Researcher: Which surface does this nanobody cover on its target, subunit D of a putative bacterial 1,2-phenylacetyl-CoA epoxidase?

The target: MNQKHDESDQDPAASSKLTREDMLDVLRNVIDPDLQMNIVDLGLVYEVEHLDDGRVAVKMTLTTPHCPYGPALIAEVKAMLMMVRGVAGVQVDLVWDPPWGTDRLTEEGRLALGLDI

The starting binder: QVQLVESGGSLVQPGGSLRLSCAASGRTSSIRNMGWFRQAPGKEREFVAAIHLKDGSTNYADSAKGRFTLSRDNTKNTVYLQMNSLKPDDTAVYYCAALIKLRGGSYGKRPFYWGQGTQVTVSS

Here is the predicted structure of the unmutated complex.
Amino acid sequence: MNQKHDESDQDPAASSKLTREDMLDVLRNVIDPDLQMNIVDLGLVYEVEHLDDGRVAVKMTLTTPHCPYGPALIAEVKAMLMMVRGVAGVQVDLVWDPPWGTDRLTEEGRLALGLDI
Amino acid sequence: QVQLVESGGSLVQPGGSLRLSCAASGRTSSIRNMGWFRQAPGKEREFVAAIHLKDGSTNYADSAKGRFTLSRDNTKNTVYLQMNSLKPDDTAVYYCAALIKLRGGSYGKRPFYWGQGTQVTVSS
Repeated sequence: MNQKHDESDQDPAASSKLTREDMLDVLRNVIDPDLQMNIVDLGLVYEVEHLDDGRVAVKMTLTTPHCPYGPALIAEVKAMLMMVRGVAGVQVDLVWDPPWGTDRLTEEGRLALGLDI
Repeated sequence: QVQLVESGGSLVQPGGSLRLSCAASGRTSSIRNMGWFRQAPGKEREFVAAIHLKDGSTNYADSAKGRFTLSRDNTKNTVYLQMNSLKPDDTAVYYCAALIKLRGGSYGKRPFYWGQGTQVTVSS
């Protein structure tokens, strides 16, 4: 079954929901102020989904539960996703289970923070 | 490496109109979306409107629908926000923003750029 079109894959706003990769690329613009790294490479984004009604749902966490930057970070996540065609709204759920740890870093995140393990 | 310069912010009376411009320079061919955000004193920066530069489709915040129109020039390097029926609640610094297409996974690059802002004041 040939389901792929090169032109439509390069422009996710053409006729379909955003892919997970598209939304993560947008969220790489959001920098955690404590670690000075984007929230995707830190592993702070647990789930992201473009819903049938056009809303984007994000489940994410913070590196610490006392982070005073949490509300501003959430506002930035919402702002970045609203820039994208086809996004009718954004909801962000801040979750603590599972707790964040360094095992959630991407390879780039580990290298940037100097974590060899 | 995109620079954004806003202009057109001014003092206007309630019910009046303004047109904001944002000119992009630098590596502008990589810009996927341009848009406007605003920040009133003591409030968080909020989304106003955005346009996808390839197909021209727009997205508006509820507060902007029916009063504000986002458009672009023929070069797609400049976007305009036409603001009509202005209210005191529209008073804010308006920031232009650009989102860069990041195909190929170049992390650590700056995929999102802000201008310095232009002040809009709606007051009798």

Modeller: Mainly a methionine-rich helix and the loop after it. The binder's framework and CDRs gather around target Met83, with further contacts to Arg85 in that loop and Asn29 on another helix. All structures and outcomes here are computed, with no experiment to confirm them. Numbering runs sequentially along each chain, with no antibody scheme, and "the parent" means the best design so far.

Researcher: Binder Ala97, at the base of CDR3, just grazes target Met83. If we mutate alanine 97 to tyrosine, do we lose predicted affinity?

Modeller: Yes, predicted affinity falls, and no reliable pose emerges. There is probably too little room for a ring so near the methionine.

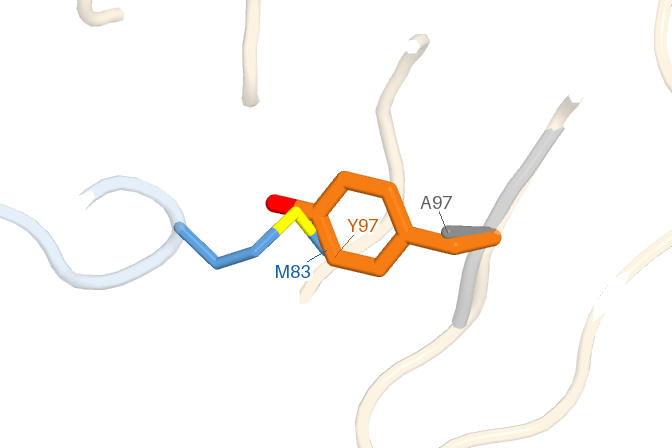
Alanine 97 to tyrosine by target Met83, overlaid on the parent's pose, with the old side chain gray, the new one orange and target residues blue. In every panel, a dashed line is a polar contact in that particular model; the discussion ignores those that don't recur across predictions.

Researcher: Binder Gly108 in CDR3 has no steady target contact. Predicted gain, loss or no change from glycine 108 to lysine?

Modeller: A predicted gain, so this becomes the parent. The pose shifts, but the lysine finds no lasting partner either, leaving the gain unexplained by contacts.

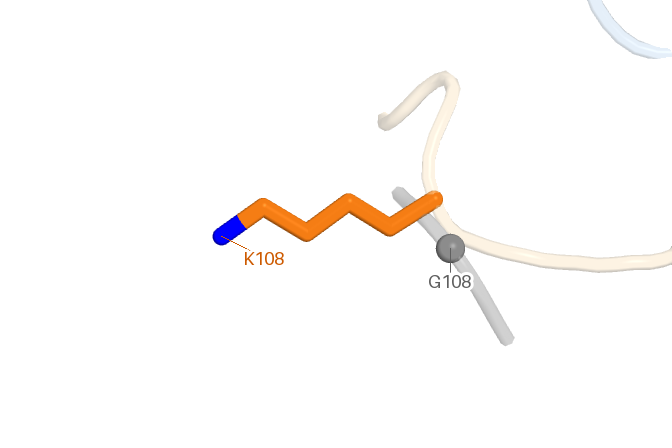
Glycine 108 to lysine, with no target residue near enough to draw.

Researcher: In this parent, CDR2's His52 rests against target Arg85. Is histidine 52 to tyrosine a predicted upgrade?

Modeller: No, more of a sidegrade, and we keep histidine. Tyrosine lies against the same arginine, so either ring seems to serve.

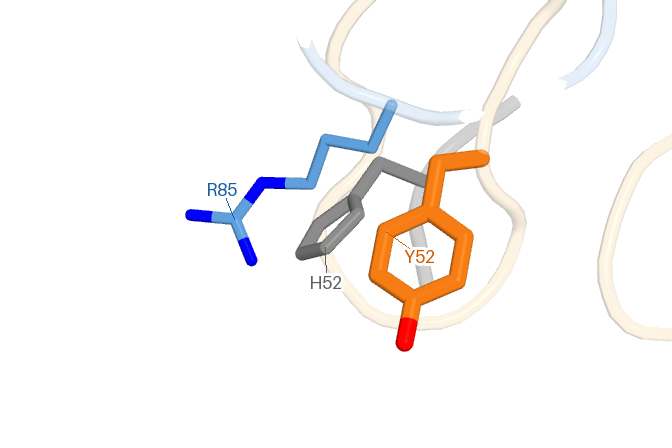
Histidine 52 to tyrosine beside target Arg85.

Researcher: Binder Asp55 in CDR2 forms a salt bridge with target Arg85. In CDR3, Leu99 brushes target Met83 and Val84, while Phe112 packs against Val26, Asn29, Met80 and Met83. Would predicted binding be better or worse after aspartate 55 to glutamate, leucine 99 to isoleucine and phenylalanine 112 to tyrosine?

Modeller: Much worse, apparently, with no dependable pose. These conservative mutations still alter reach, branching and polarity at the interface, and this variant cannot say which matters.

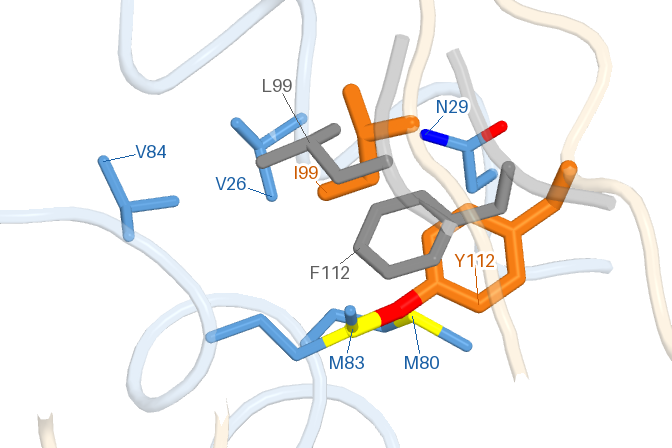
Phenylalanine 112 to tyrosine and leucine 99 to isoleucine, with target Val26, Asn29, Met80, Met83 and Val84.

Researcher: Binder His52 lies against target Arg85, which nearby Ser57 only skims. True or false: histidine 52 to glutamate with serine 57 to tryptophan is predicted to outperform the parent.

Modeller: False, the two are predicted to tie, so the parent stays. In a shifted pose, the glutamate forms a salt bridge with target Arg85 and the tryptophan covers Val84 and Arg85. The cost of shedding water from those charges may offset the new contacts.

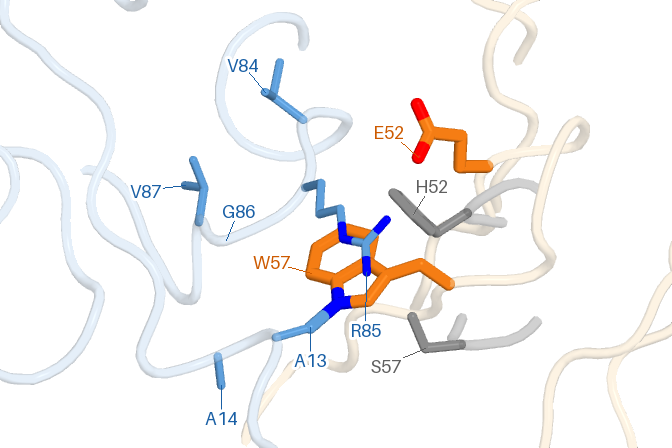
Serine 57 to tryptophan and histidine 52 to glutamate, near target Val84, Arg85 and Val87.

Researcher: CDR2's Ala50 packs against target Met83, and CDR3's Ser106 has no regular partner. Do alanine 50 to glycine and serine 106 to isoleucine weaken predicted binding?

Modeller: Yes, they do, and the pose becomes uncertain. Losing a methyl group against the methionine is a plausible cause, though the isoleucine could also be responsible.

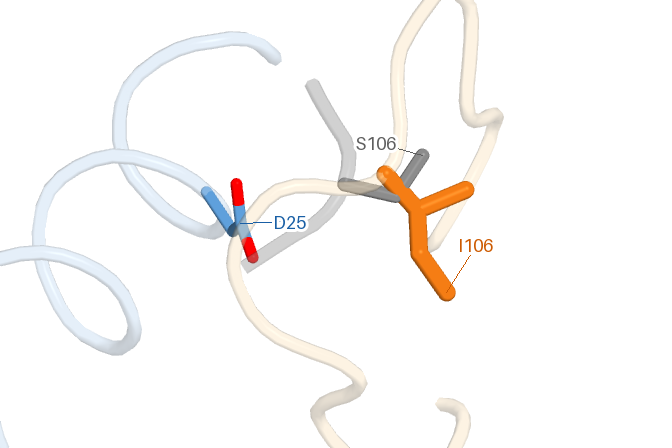
Serine 106 to isoleucine near target Asp25, overlaid on the parent's pose.

Researcher: Binder Gly35 in CDR1 lightly touches target Met83, Leu99 grazes Met83 and Val84, and Gly105 in CDR3 has no stable contact. If we mutate glycine 35 to asparagine, leucine 99 to proline and glycine 105 to serine, do we lose predicted affinity?

Modeller: Yes, it falls sharply, with no trustworthy pose. Asparagine might crowd the methionine, or proline might distort CDR3, but the effects cannot be separated.

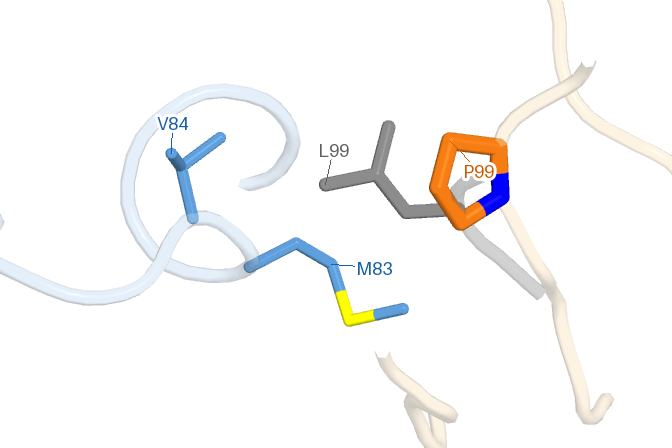
Leucine 99 to proline by target Met83 and Val84, overlaid on the parent's pose.

Researcher: Back to binder Asp55 and its salt bridge with target Arg85. Predicted gain, loss or no change from aspartate 55 to glutamate alone?

Modeller: A predicted loss, without a settled pose. The charge is unchanged, so the extra methylene probably misplaces the carboxylate. The earlier triple mutant fares worse still, suggesting that its other mutations add harm.

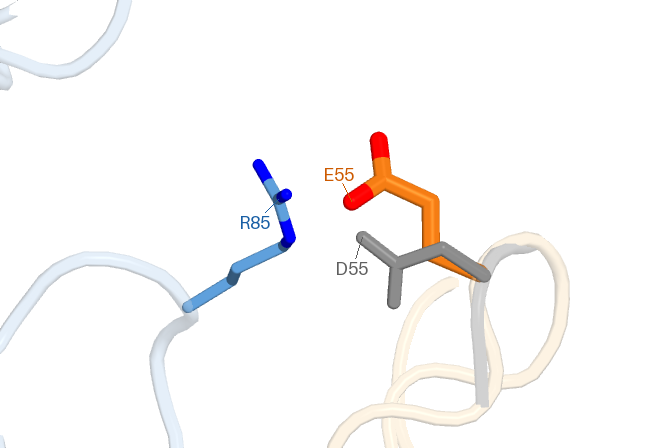
Aspartate 55 to glutamate by target Arg85, overlaid on the parent's pose.

Researcher: Binder His52 leans on target Arg85, and Phe112 on Val26, Asn29, Met80 and Met83. Is histidine 52 to tyrosine with phenylalanine 112 to alanine a predicted upgrade?

Modeller: Yes, an upgrade, and both mutations carry forward. The pose shifts. Tyr52 stays against target Arg85 and hydrogen-bonds to Asp11, while Ala112 touches Asn29 and bonds to it through the binder's backbone. In the framework, Phe37 reaches target Met80 and Arg45 forms a salt bridge with Glu76. Since the tyrosine alone is neutral, removing the phenylalanine ring probably lets the binder seat better, perhaps with the tyrosine's help.

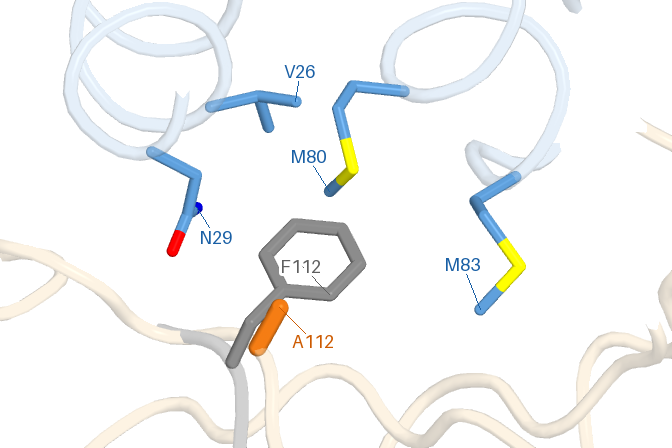
Phenylalanine 112 to alanine, with target Val26, Asn29, Met80 and Met83.

Researcher: Binder Gly35 still grazes target Met83, and Gly105 still has no steady partner. Would predicted binding be better or worse after glycine 35 to aspartate and glycine 105 to arginine?

Modeller: Far worse, apparently, and no clear pose forms. Burying a carboxylate beside a methionine would be costly, though the arginine may contribute too.

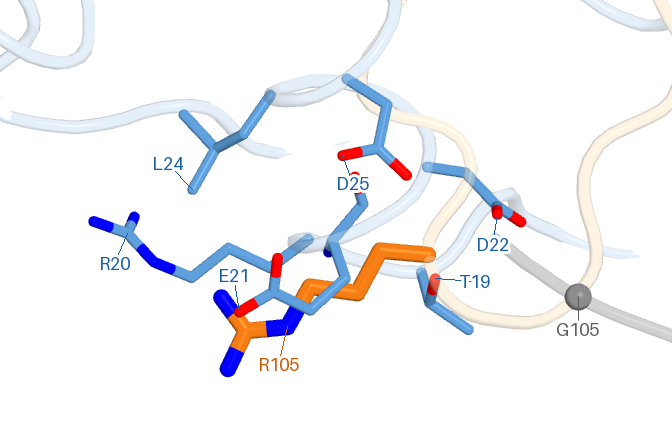
Glycine 105 to arginine near target Glu21, Asp22 and Asp25, overlaid on the parent's pose.

Researcher: CDR1's Asn33 hydrogen-bonds to the backbone of target Met83. True or false: asparagine 33 to methionine is predicted to outperform the parent.

Modeller: False, it is predicted to underperform badly. The new side chain packs against target Met83 and Val84, but the hydrogen bond is gone. The pose shifts, adding some packing elsewhere while pulling the binder's framework from target Ala72, Glu76 and Ala79. This position seems to need a polar group for the target's backbone.

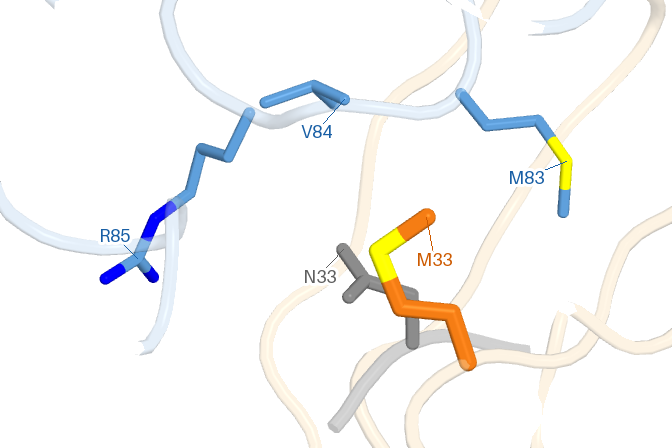
Asparagine 33 to methionine, with target Met83, Val84 and Arg85.

Researcher: Binder Gly35 skims target Met83, Tyr52 contacts Asp11 and Arg85, and CDR3's Arg103 has no consistent contact. Do glycine 35 to tryptophan, tyrosine 52 to lysine and arginine 103 to tyrosine weaken predicted binding?

Modeller: Yes, greatly, leaving no reliable pose. The tryptophan may not fit, and the lysine brings positive charge near target Arg85, but neither is isolated as the cause.

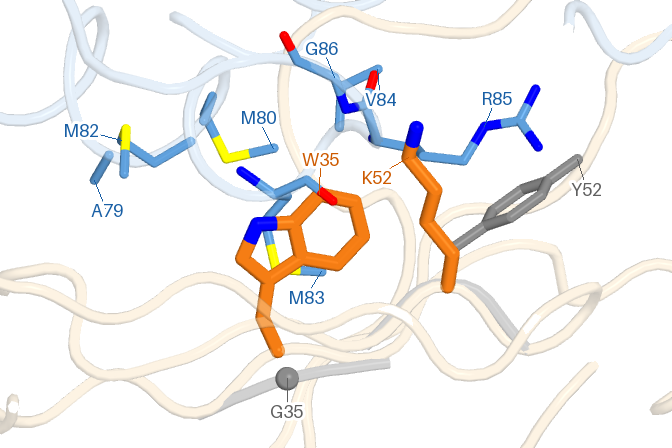
Tyrosine 52 to lysine and glycine 35 to tryptophan near target Met83 and Arg85, overlaid on the parent's pose.

Researcher: CDR2's Lys54 lies against target Asp11 and forms a salt bridge with it. If we mutate lysine 54 to tyrosine, do we lose predicted affinity?

Modeller: Yes, predicted affinity falls. Tyrosine makes no lasting contact, so the lost charge pair is the likely reason.

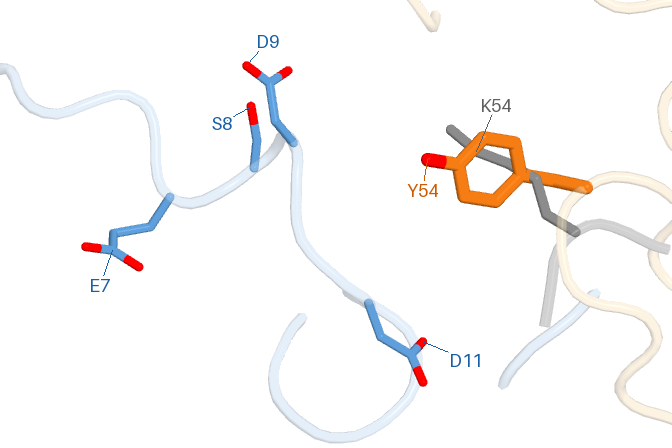
Lysine 54 to tyrosine, near target Glu7, Asp9 and Asp11.

Researcher: Take binder Gly35, at the edge of target Met83, and the unpartnered Gly105 again. Predicted gain, loss or no change from glycine 35 to serine with glycine 105 to phenylalanine?

Modeller: A large predicted loss. The serine still grazes target Met83 and the phenylalanine meets Arg28, but the pose shifts, parting binder Phe37 from target Met80 and binder Ala50 from Met83. Even a small side chain at 35 may disturb that packing, although the phenylalanine could be what moves the binder.

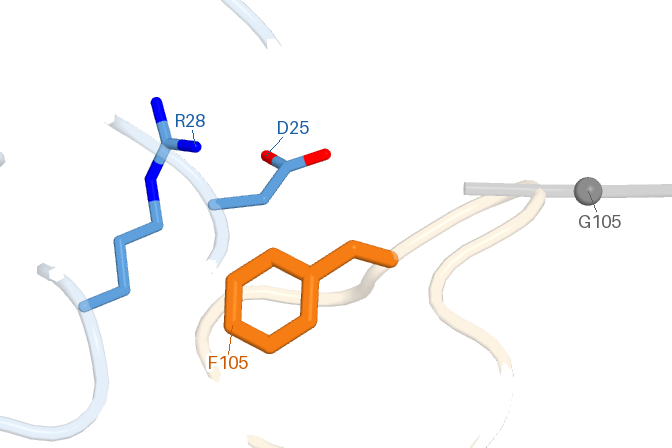
Glycine 105 to phenylalanine, with target Asp25 and Arg28.

Researcher: CDR2's Asn59 hydrogen-bonds to the backbone of target Met82, Val84 and Val87, while binder Gly35 brushes Met83. Is glycine 35 to methionine with asparagine 59 to methionine a predicted upgrade?

Modeller: No, a steep downgrade, with no convincing pose. Methionine cannot reproduce the amide's hydrogen bonds. Every variant replacing binder Gly35 also fares badly, which suggests a tight space, though that mutation never comes alone.

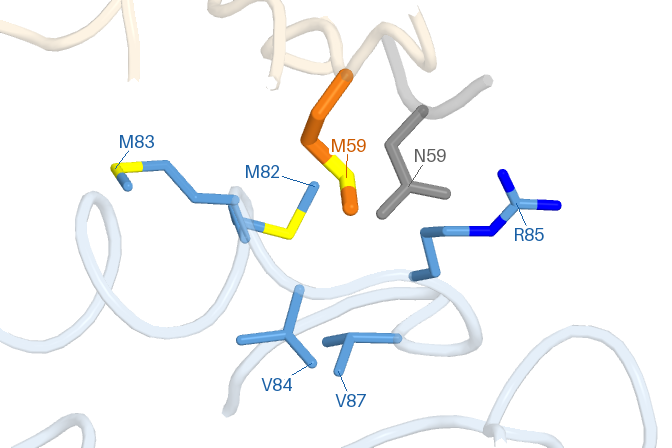
Asparagine 59 to methionine, with target Met82, Val84 and Val87.

Researcher: CDR3's Arg110 makes only glancing contact with target Arg28 and Asn29. Would predicted binding be better or worse after arginine 110 to tryptophan?

Modeller: Better, and this is the new parent. In a shifted pose, the tryptophan spreads over target Asp22, Asp25, Val26 and Val84, and its backbone hydrogen-bonds to Asn29. Binder Glu44 reaches target Pro71, while binder Pro111 leaves Asn29. The broad ring probably buries this partly nonpolar surface better than arginine does.

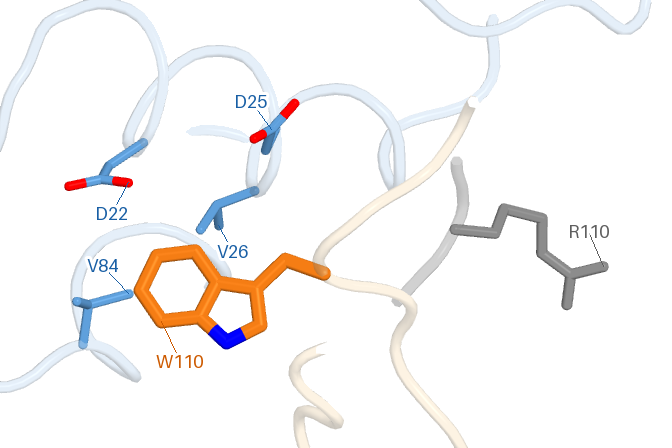
Arginine 110 to tryptophan, with target Asp22, Asp25, Val26 and Val84.

Researcher: Binder Asn33 bonds to the backbone of target Met83. In CDR3, Lys101 forms a salt bridge with target Asp22, and Gly104 has no steady contact. True or false: asparagine 33 to histidine, lysine 101 to leucine and glycine 104 to threonine are together predicted to outperform the parent.

Modeller: True, and all three are kept. His33 packs against target Met83, Val84 and Arg85 and hydrogen-bonds to the backbone of Arg85, while Leu101 and Thr104 make no sustained contact. Binder Asn59 gains a bond to the backbone of target Val84, and binder Ala97 settles against Met83. Unlike methionine, histidine offers both packing and hydrogen bonding, which may explain the gain, but it cannot take sole credit.

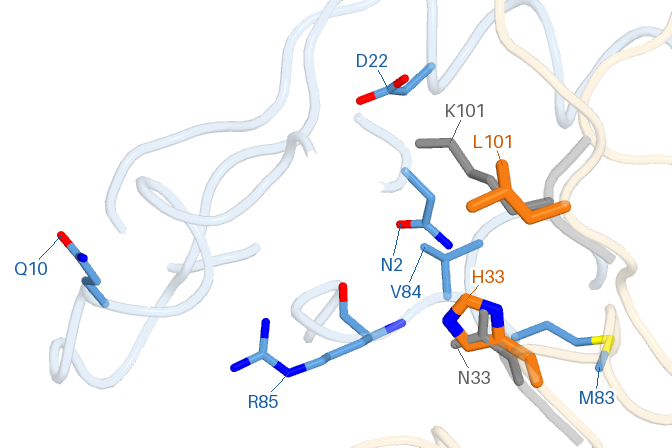
Asparagine 33 to histidine and lysine 101 to leucine, with target Asp22, Met83, Val84 and Arg85.

Researcher: Which design is best overall?

Modeller: That last variant, which has a confidently modelled interface and is predicted to bind far better than the start. It carries His33, Tyr52, Leu101, Thr104, Lys108, Trp110 and Ala112.

Its sequence: QVQLVESGGSLVQPGGSLRLSCAASGRTSSIRHMGWFRQAPGKEREFVAAIYLKDGSTNYADSAKGRFTLSRDNTKNTVYLQMNSLKPDDTAVYYCAALILLRTGSYKKWPAYWGQGTQVTVSS

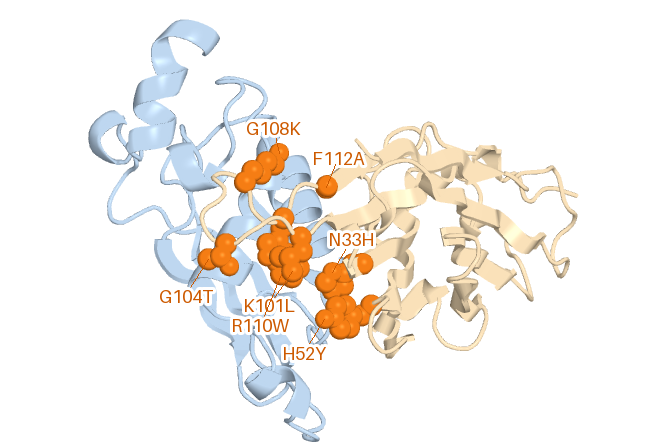
The final complex, with the target pale blue, the binder pale orange and side chains that differ from the start as orange spheres.

Researcher: So what does this target want from a binder?

Modeller: The predictions favor a snug nonpolar pocket for target Met83, lined by binder Phe37, Phe47, Ala50, Ala97 and Leu99, with glycine kept at 35. At the adjoining target loop, they favor binder His33 and Asn59 bonding to the backbone, a short aspartate at 55 pairing with target Arg85, and tyrosine at 52, a fairly tolerant position.

Against the target helix bearing Val26 and Asn29, they favor a broad tryptophan at binder position 110 and a small alanine at 112. Binder Arg45 pairs with target Glu76, and Lys54 seems worth keeping, although its bridge to target Asp11 is not a firm part of the final interface.

They argue against adding bulk at binder positions 35 or 97, lengthening the acid at 55, or trading hydrogen bonds to the target's backbone for purely nonpolar packing.